Reshaping a nanobody against a Deinococci endonuclease domain-containing protein

The starting design is a 117-residue nanobody that lays CDR2, CDR3 and part of its framework across a strand and neighboring helices of its target, an endonuclease domain-containing protein from Deinococci.

Target sequence: MSLTPIARQLRHAMTSEEYLLWQRLRRNQLGVKFRRQEPIGRYIVDFVCFEHRVIIEADGSHHLNNPADKARDAFFASQGFVVLRFWNSDIRDNLEGVLTAIQNTISQRSR

Starting design: QWQLVESGGGLVQAGGSLRLSCTASGFTVEDNSMGWYRQTAGNEREWVAFIFQQGPIGYADSVKGRFTISRDNAKNTVYLQMNSLKPEDTAVYYCAASRRAIDSYSWGQGTPVTVSS

Structure prediction before any mutation:
Amino acid sequence: MSLTPIARQLRHAMTSEEYLLWQRLRRNQLGVKFRRQEPIGRYIVDFVCFEHRVIIEADGSHHLNNPADKARDAFFASQGFVVLRFWNSDIRDNLEGVLTAIQNTISQRSR
Amino acid sequence: QWQLVESGGGLVQAGGSLRLSCTASGFTVEDNSMGWYRQTAGNEREWVAFIFQQGPIGYADSVKGRFTISRDNAKNTVYLQMNSLKPEDTAVYYCAASRRAIDSYSWGQGTPVTVSS
């Protein structure tokens, strides 16, 4: 498969850190389905697993020091979601650690 | 000016334990993601254990159940308790901080750990 048109399209839709994370979340690689850029209420989340109500957000693209994050997180909590927010430096430089933390959260919410 | 100072490394027999400490100055451990990496000669640093700023903790598969990361915010210090040590745990262990303020990692100078068989 040619990477150029697909990479160009993916770069248009995601930050590089979101892309790195999506390449590891997609295709049920953690044993559960994630969706990206999914609307929930009036918000759009970076990634969500509906089965376990886990939202994942890459912090530092659109939400650095954003006080509205408290209202957004309170809304998601009221809907039964847990929000995991990871900094872009963690996604870039410790992607395996980020994925492990996500897997642990999913496991704790399994039942 | 910031600093990360590791201590607690040394020589230990297989099956033994060590406790590594990493004390930060110039920033707080509570406000940043903190953790440990290790490196053997000729290889890239590998992630060992991490506390993400928002609370999640993760361990590499090779150390799960044997290593425990913790922090003491009052002492501005992160610990790595290493139990049931194996010769393959021999490495230089580096304290790492993922610092949101600079969108980058900061590294200590490393503390050597040798596990003899």

Numbering is sequential along each chain, and residues belong to the binder unless marked as the target's. F52 rests in a largely nonpolar patch, W47 lies against a helix, and S33, S98 and Y105 hydrogen-bond to target D90. All structures and binding effects are computed, not measured, and may be mistaken.

Step 1. S33 hydrogen-bonds to target D90, while R100 forms a salt bridge with target D59 and contacts target L64 and W87. Does S33→L/R100→M retain, exceed or fall short of the starting design's modelled binding? Prediction: It falls far short. No reliable pose emerges; lost polar contacts at either site could be responsible.

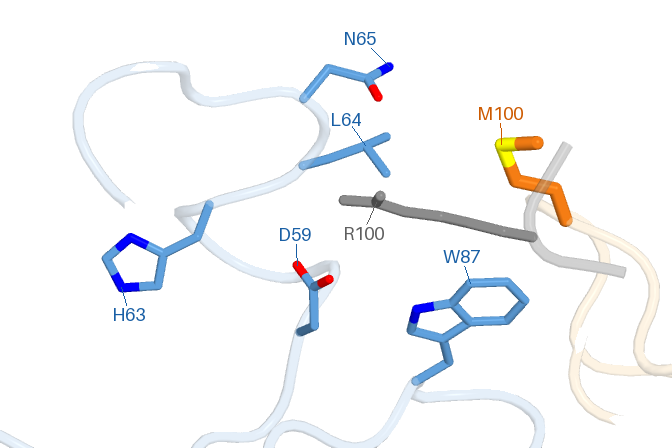
R100→M overlaid on the earlier pose near target D59, L64 and W87, with the old side chain gray, the new orange and target residues blue. Throughout, dashed lines are the polar contacts of just the one model drawn; the text follows the consensus of the predictions, so the two can differ.

Step 2. Q53 leans on target W87, and G58 grazes target T100 and N104. What happens to binding with Q53→G/G58→L? Prediction: It probably deteriorates sharply. The complex becomes uncertain, perhaps because leucine crowds the helix or glycine loosens CDR2.

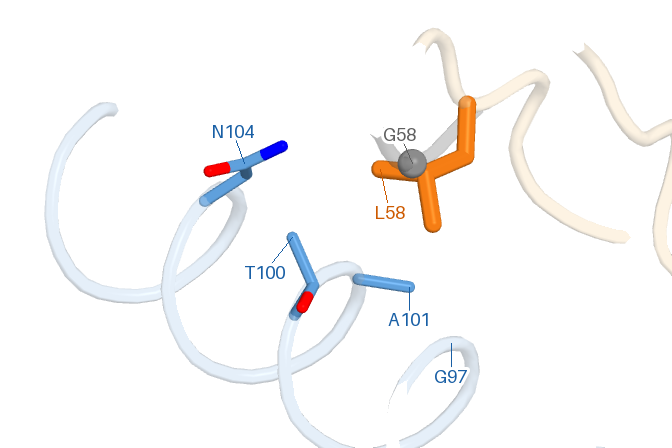
G58→L beside target G97, T100, A101 and N104.

Step 3. R99 skims target W87, while D103 holds target R92 through a salt bridge and a backbone hydrogen bond. Is R99→N/D103→S enhancing, neutral or detrimental? Prediction: Detrimental. N99 has no lasting contact and S103 keeps only the backbone bond. Removing negative charge near target R92 may be the cost.

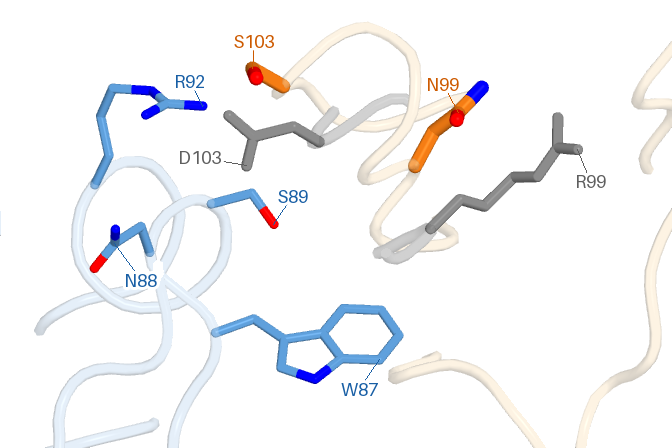
R99→N/D103→S with target W87 and R92.

Step 4. Q54 rests on target R85 and hydrogen-bonds to its backbone; the I57 backbone bonds to target N104. Would Q54→D/I57→T be preferred over the parent sequence, still the starting design? Prediction: No; neither binds better. Both hydrogen bonds persist, which may explain the tolerance.

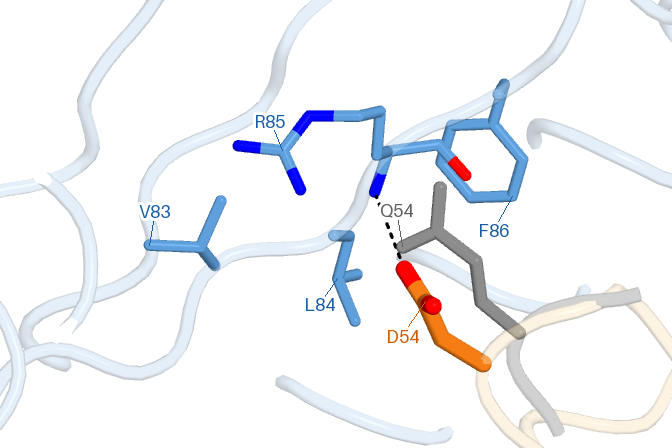
Q54→D alongside target V83 through F86.

Step 5. R99 brushes target W87; Y105 covers target S89, D90 and D93 and hydrogen-bonds to target D90. Does R99→W/Y105→K reduce computed affinity? Prediction: No, it seems steady. The W99 backbone bonds to target S89 and K105 forms a salt bridge with target D93, possibly offsetting hydrogen bonds lost elsewhere.

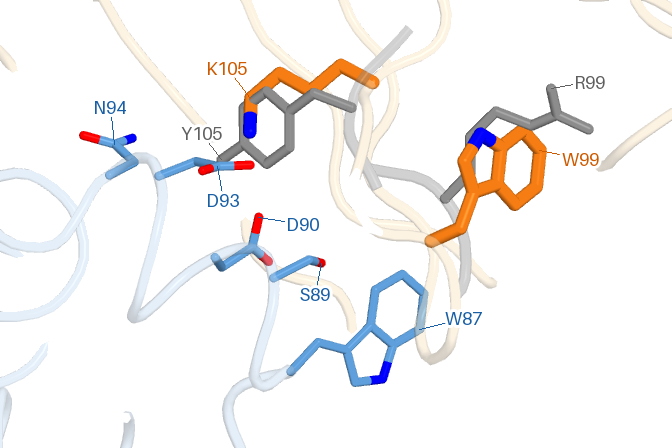
R99→W/Y105→K near target W87, S89, D90 and D93.

Step 6. S98 hydrogen-bonds to target S89 and D90, and R99 just reaches target W87. Does S98→Y/R99→N give the target a stronger partner? Prediction: No, a much weaker one. The binder cannot be placed reliably, suggesting that tyrosine may be too bulky for this polar site.

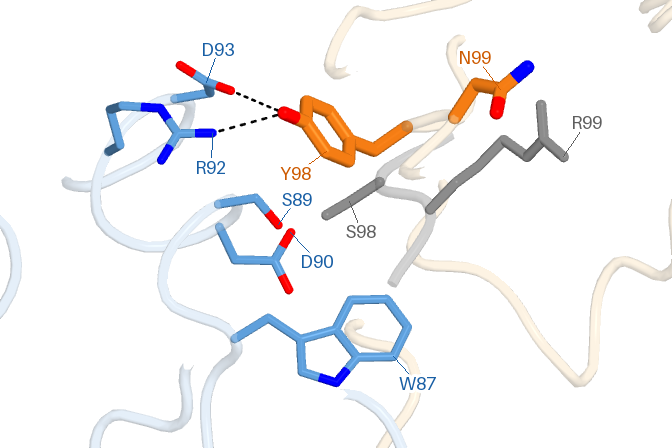
S98→Y/R99→N near target W87, S89 and D90.

Step 7. P56 grazes target L84 and A101, while S98 bonds to target S89 and D90. Does P56→A/S98→N retain, exceed or fall short of the parent sequence's modelled binding? Prediction: It retains it. A56 stays peripheral, and N98 keeps serine's hydrogen bonds while contacting target W87. That may compensate for losses elsewhere, including the R100 salt bridge.

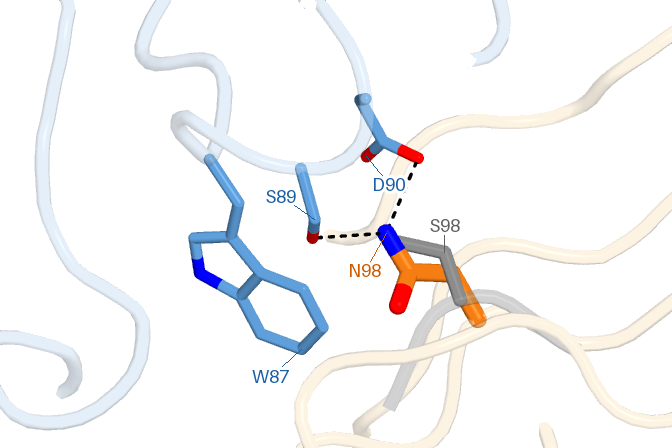
S98→N with target W87, S89 and D90.

Step 8. F52 nestles among target F86, D90, G97, V98 and A101; R100 meets target D59, L64 and W87. What happens to binding with F52→V/R100→S? Prediction: It probably deteriorates greatly. No dependable pose remains. Valine may underfill the patch, though losing arginine could also matter.

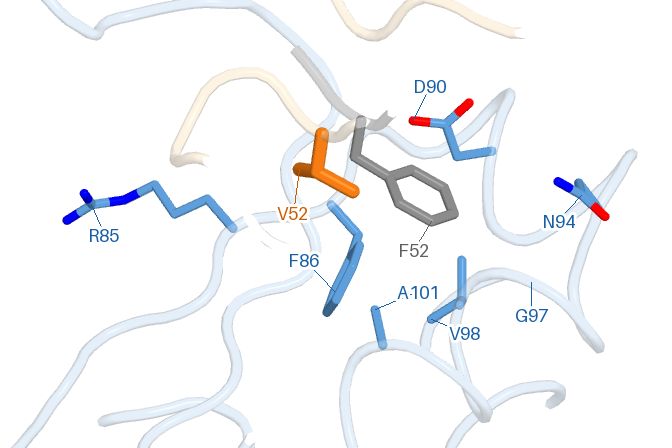
F52→V facing target F86, G97, V98 and A101.

Step 9. Q54 hydrogen-bonds to the backbone of target R85, and S98 to target S89 and D90. Is Q54→I/S98→T enhancing, neutral or detrimental? Prediction: Strongly detrimental. The binder's placement is unresolved. Isoleucine's side chain cannot hydrogen-bond, and threonine's branch may fit poorly; either could explain the drop.

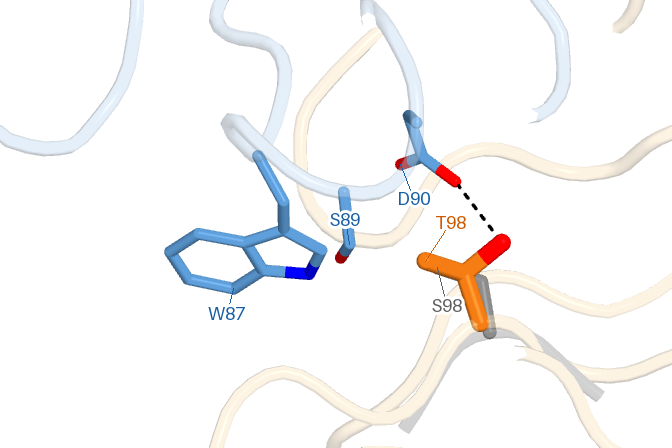
S98→T beside target W87, S89 and D90.

Step 10. Q54 engages target R85, whereas A101 has no consistent contact. Would Q54→N/A101→E be preferred over the parent sequence? Prediction: Yes, it is expected to bind better, and it becomes the parent sequence. N54 hydrogen-bonds to the backbone of target V83 as well as target R85, and P56 settles against target L84. The shorter amide may suit the strand, although E101, still without a steady contact, could contribute indirectly.

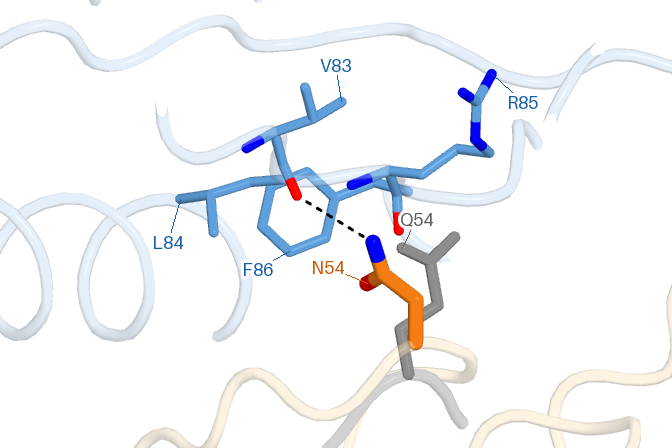
Q54→N alongside target V83 through F86.

Step 11. S98 bonds to target S89 and D90, and D103 pairs with target R92. Does S98→Y/D103→Y reduce computed affinity? Prediction: Yes, it seems to fall steeply. No convincing complex forms. As in step 6, Y98 may crowd its site, here with a lost charge at 103 as well.

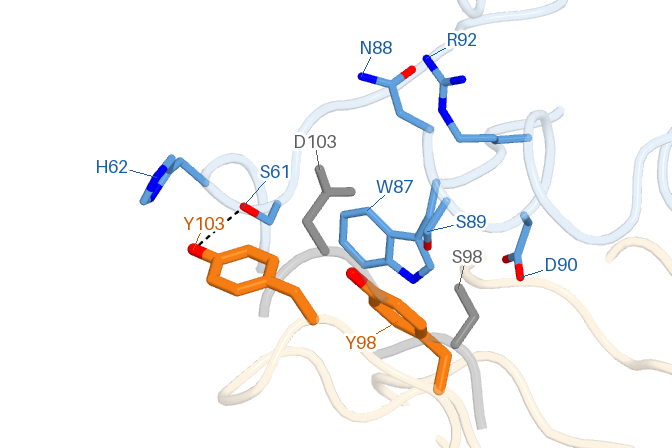
S98→Y/D103→Y near target W87, S89, D90 and R92.

Step 12. D103 pairs with target R92, and Y105 lies over target S89, D90 and D93. Does D103→E/Y105→T give the target a stronger partner? Prediction: No, an equivalent one. E103 keeps only the backbone bond to target R92, and R100 also loses its salt bridge. Hydrogen bonds from T105 to target D93 may make up the difference.

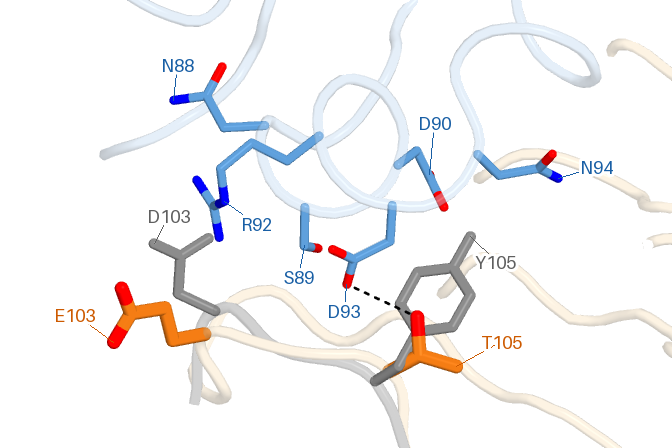
D103→E/Y105→T with target D90, R92 and D93.

Step 13. G58 skims target G97, T100, A101 and N104, and S104 brushes target S89. Does G58→A/S104→R retain, exceed or fall short of the parent sequence's modelled binding? Prediction: It exceeds it, and both substitutions carry forward. A58 sits against target G97, T100 and A101, while R104 only grazes target S89. The added methyl plausibly fills a small gap, outweighing contacts lost by N54, P56 and S98, but its effect is not isolated.

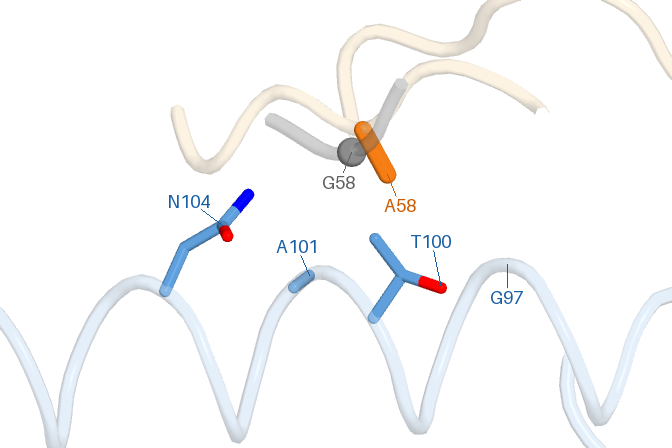
G58→A beside target G97, T100, A101 and N104.

Step 14. F52 occupies the patch around target F86 and V98, and R99 skims target W87. What happens to binding with F52→N/R99→F? Prediction: It probably deteriorates. N52 hydrogen-bonds to the backbone of target R85, F99 stays marginal, and F50 now contacts target G97 and V98. These contacts apparently cannot replace the ring at 52.

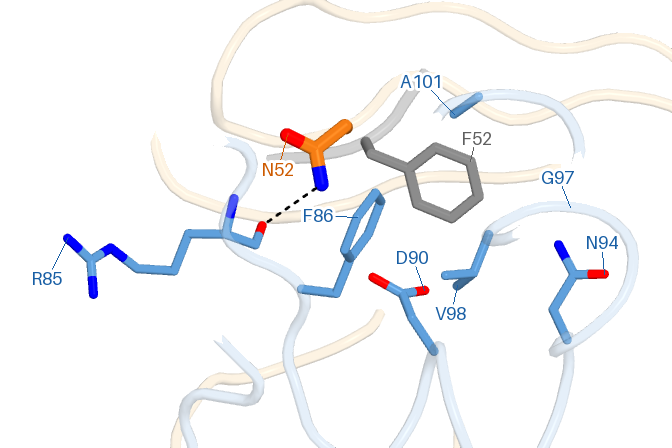
F52→N facing target R85, F86, G97 and V98.

Step 15. P56 lightly touches target L84 and A101, as R99 does target W87. Is P56→S/R99→D enhancing, neutral or detrimental? Prediction: Enhancing, so both substitutions join the parent sequence. S56 remains peripheral and D99 has no stable contact, so their own contacts do not explain the gain. The loops may resettle: N32 and S98 meet target W87 and N54 regains its bond to target R85, while Q53 leaves target R85 and F86.

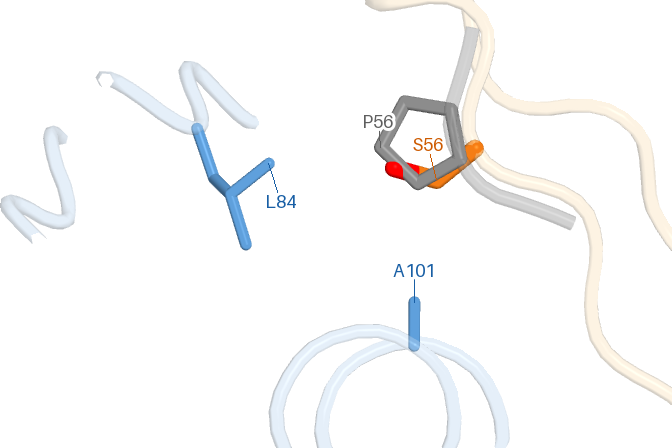
P56→S near target L84 and A101.

Step 16. S56 grazes target L84 and A101, and A58 rests on target T100 and A101. Would S56→A/A58→G be preferred over the parent sequence? Prediction: No, the parent sequence is expected to bind better. A56 and G58 make only glancing contact. Together with step 13, this suggests that the methyl at 58 matters, though losing serine may contribute.

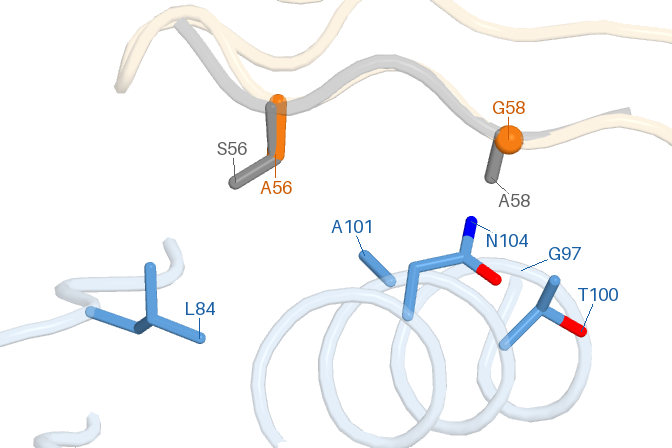
S56→A/A58→G near target L84, T100, A101 and N104.

The best design overall comes from step 15 and carries Q54→N/P56→S/G58→A/R99→D/A101→E/S104→R. It is predicted to bind far better than the starting design, with a confidently modelled interface.

Final design: QWQLVESGGGLVQAGGSLRLSCTASGFTVEDNSMGWYRQTAGNEREWVAFIFQNGSIAYADSVKGRFTISRDNAKNTVYLQMNSLKPEDTAVYYCAASDREIDRYSWGQGTPVTVSS

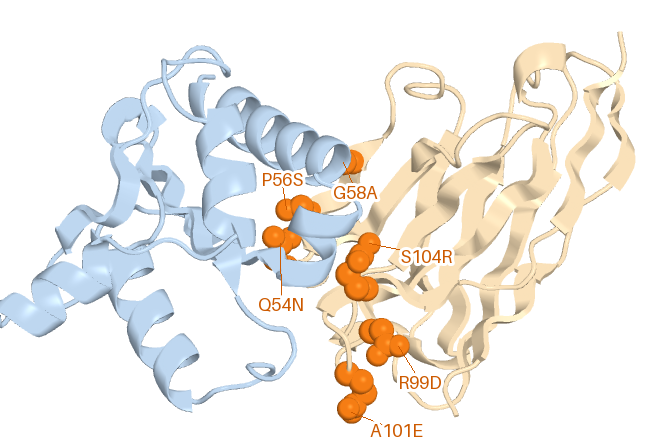
The final complex, with the target pale blue, the binder pale orange and side chains that differ from the start as orange spheres.

What does this target want from a binder? Every step pairs substitutions, so preferences at single positions are inferred. The predictions favor an aromatic F52 against target F86 and V98, and a small nonpolar A58 against target T100 and A101. W47 and Y37, never varied, supply framework contacts around target N94.

Around this core, the predictions favor a hydrogen-bonding side chain at 54, especially asparagine, for the target's strand; serine or asparagine at 98; and an acidic residue at 103, even without a salt bridge. The final model keeps S33 and Y105 bonded to target D90, surrounds target W87 with N32, Q53, S98 and R100, and pairs R104 with target D93. Position 105 also appears to tolerate lysine or threonine.

The predictions disfavor variants that shrink F52, put leucine at 33 or 58, put glycine at 53 or isoleucine at 54, bring tyrosine or threonine to 98, replace R100, or remove the charge at 103.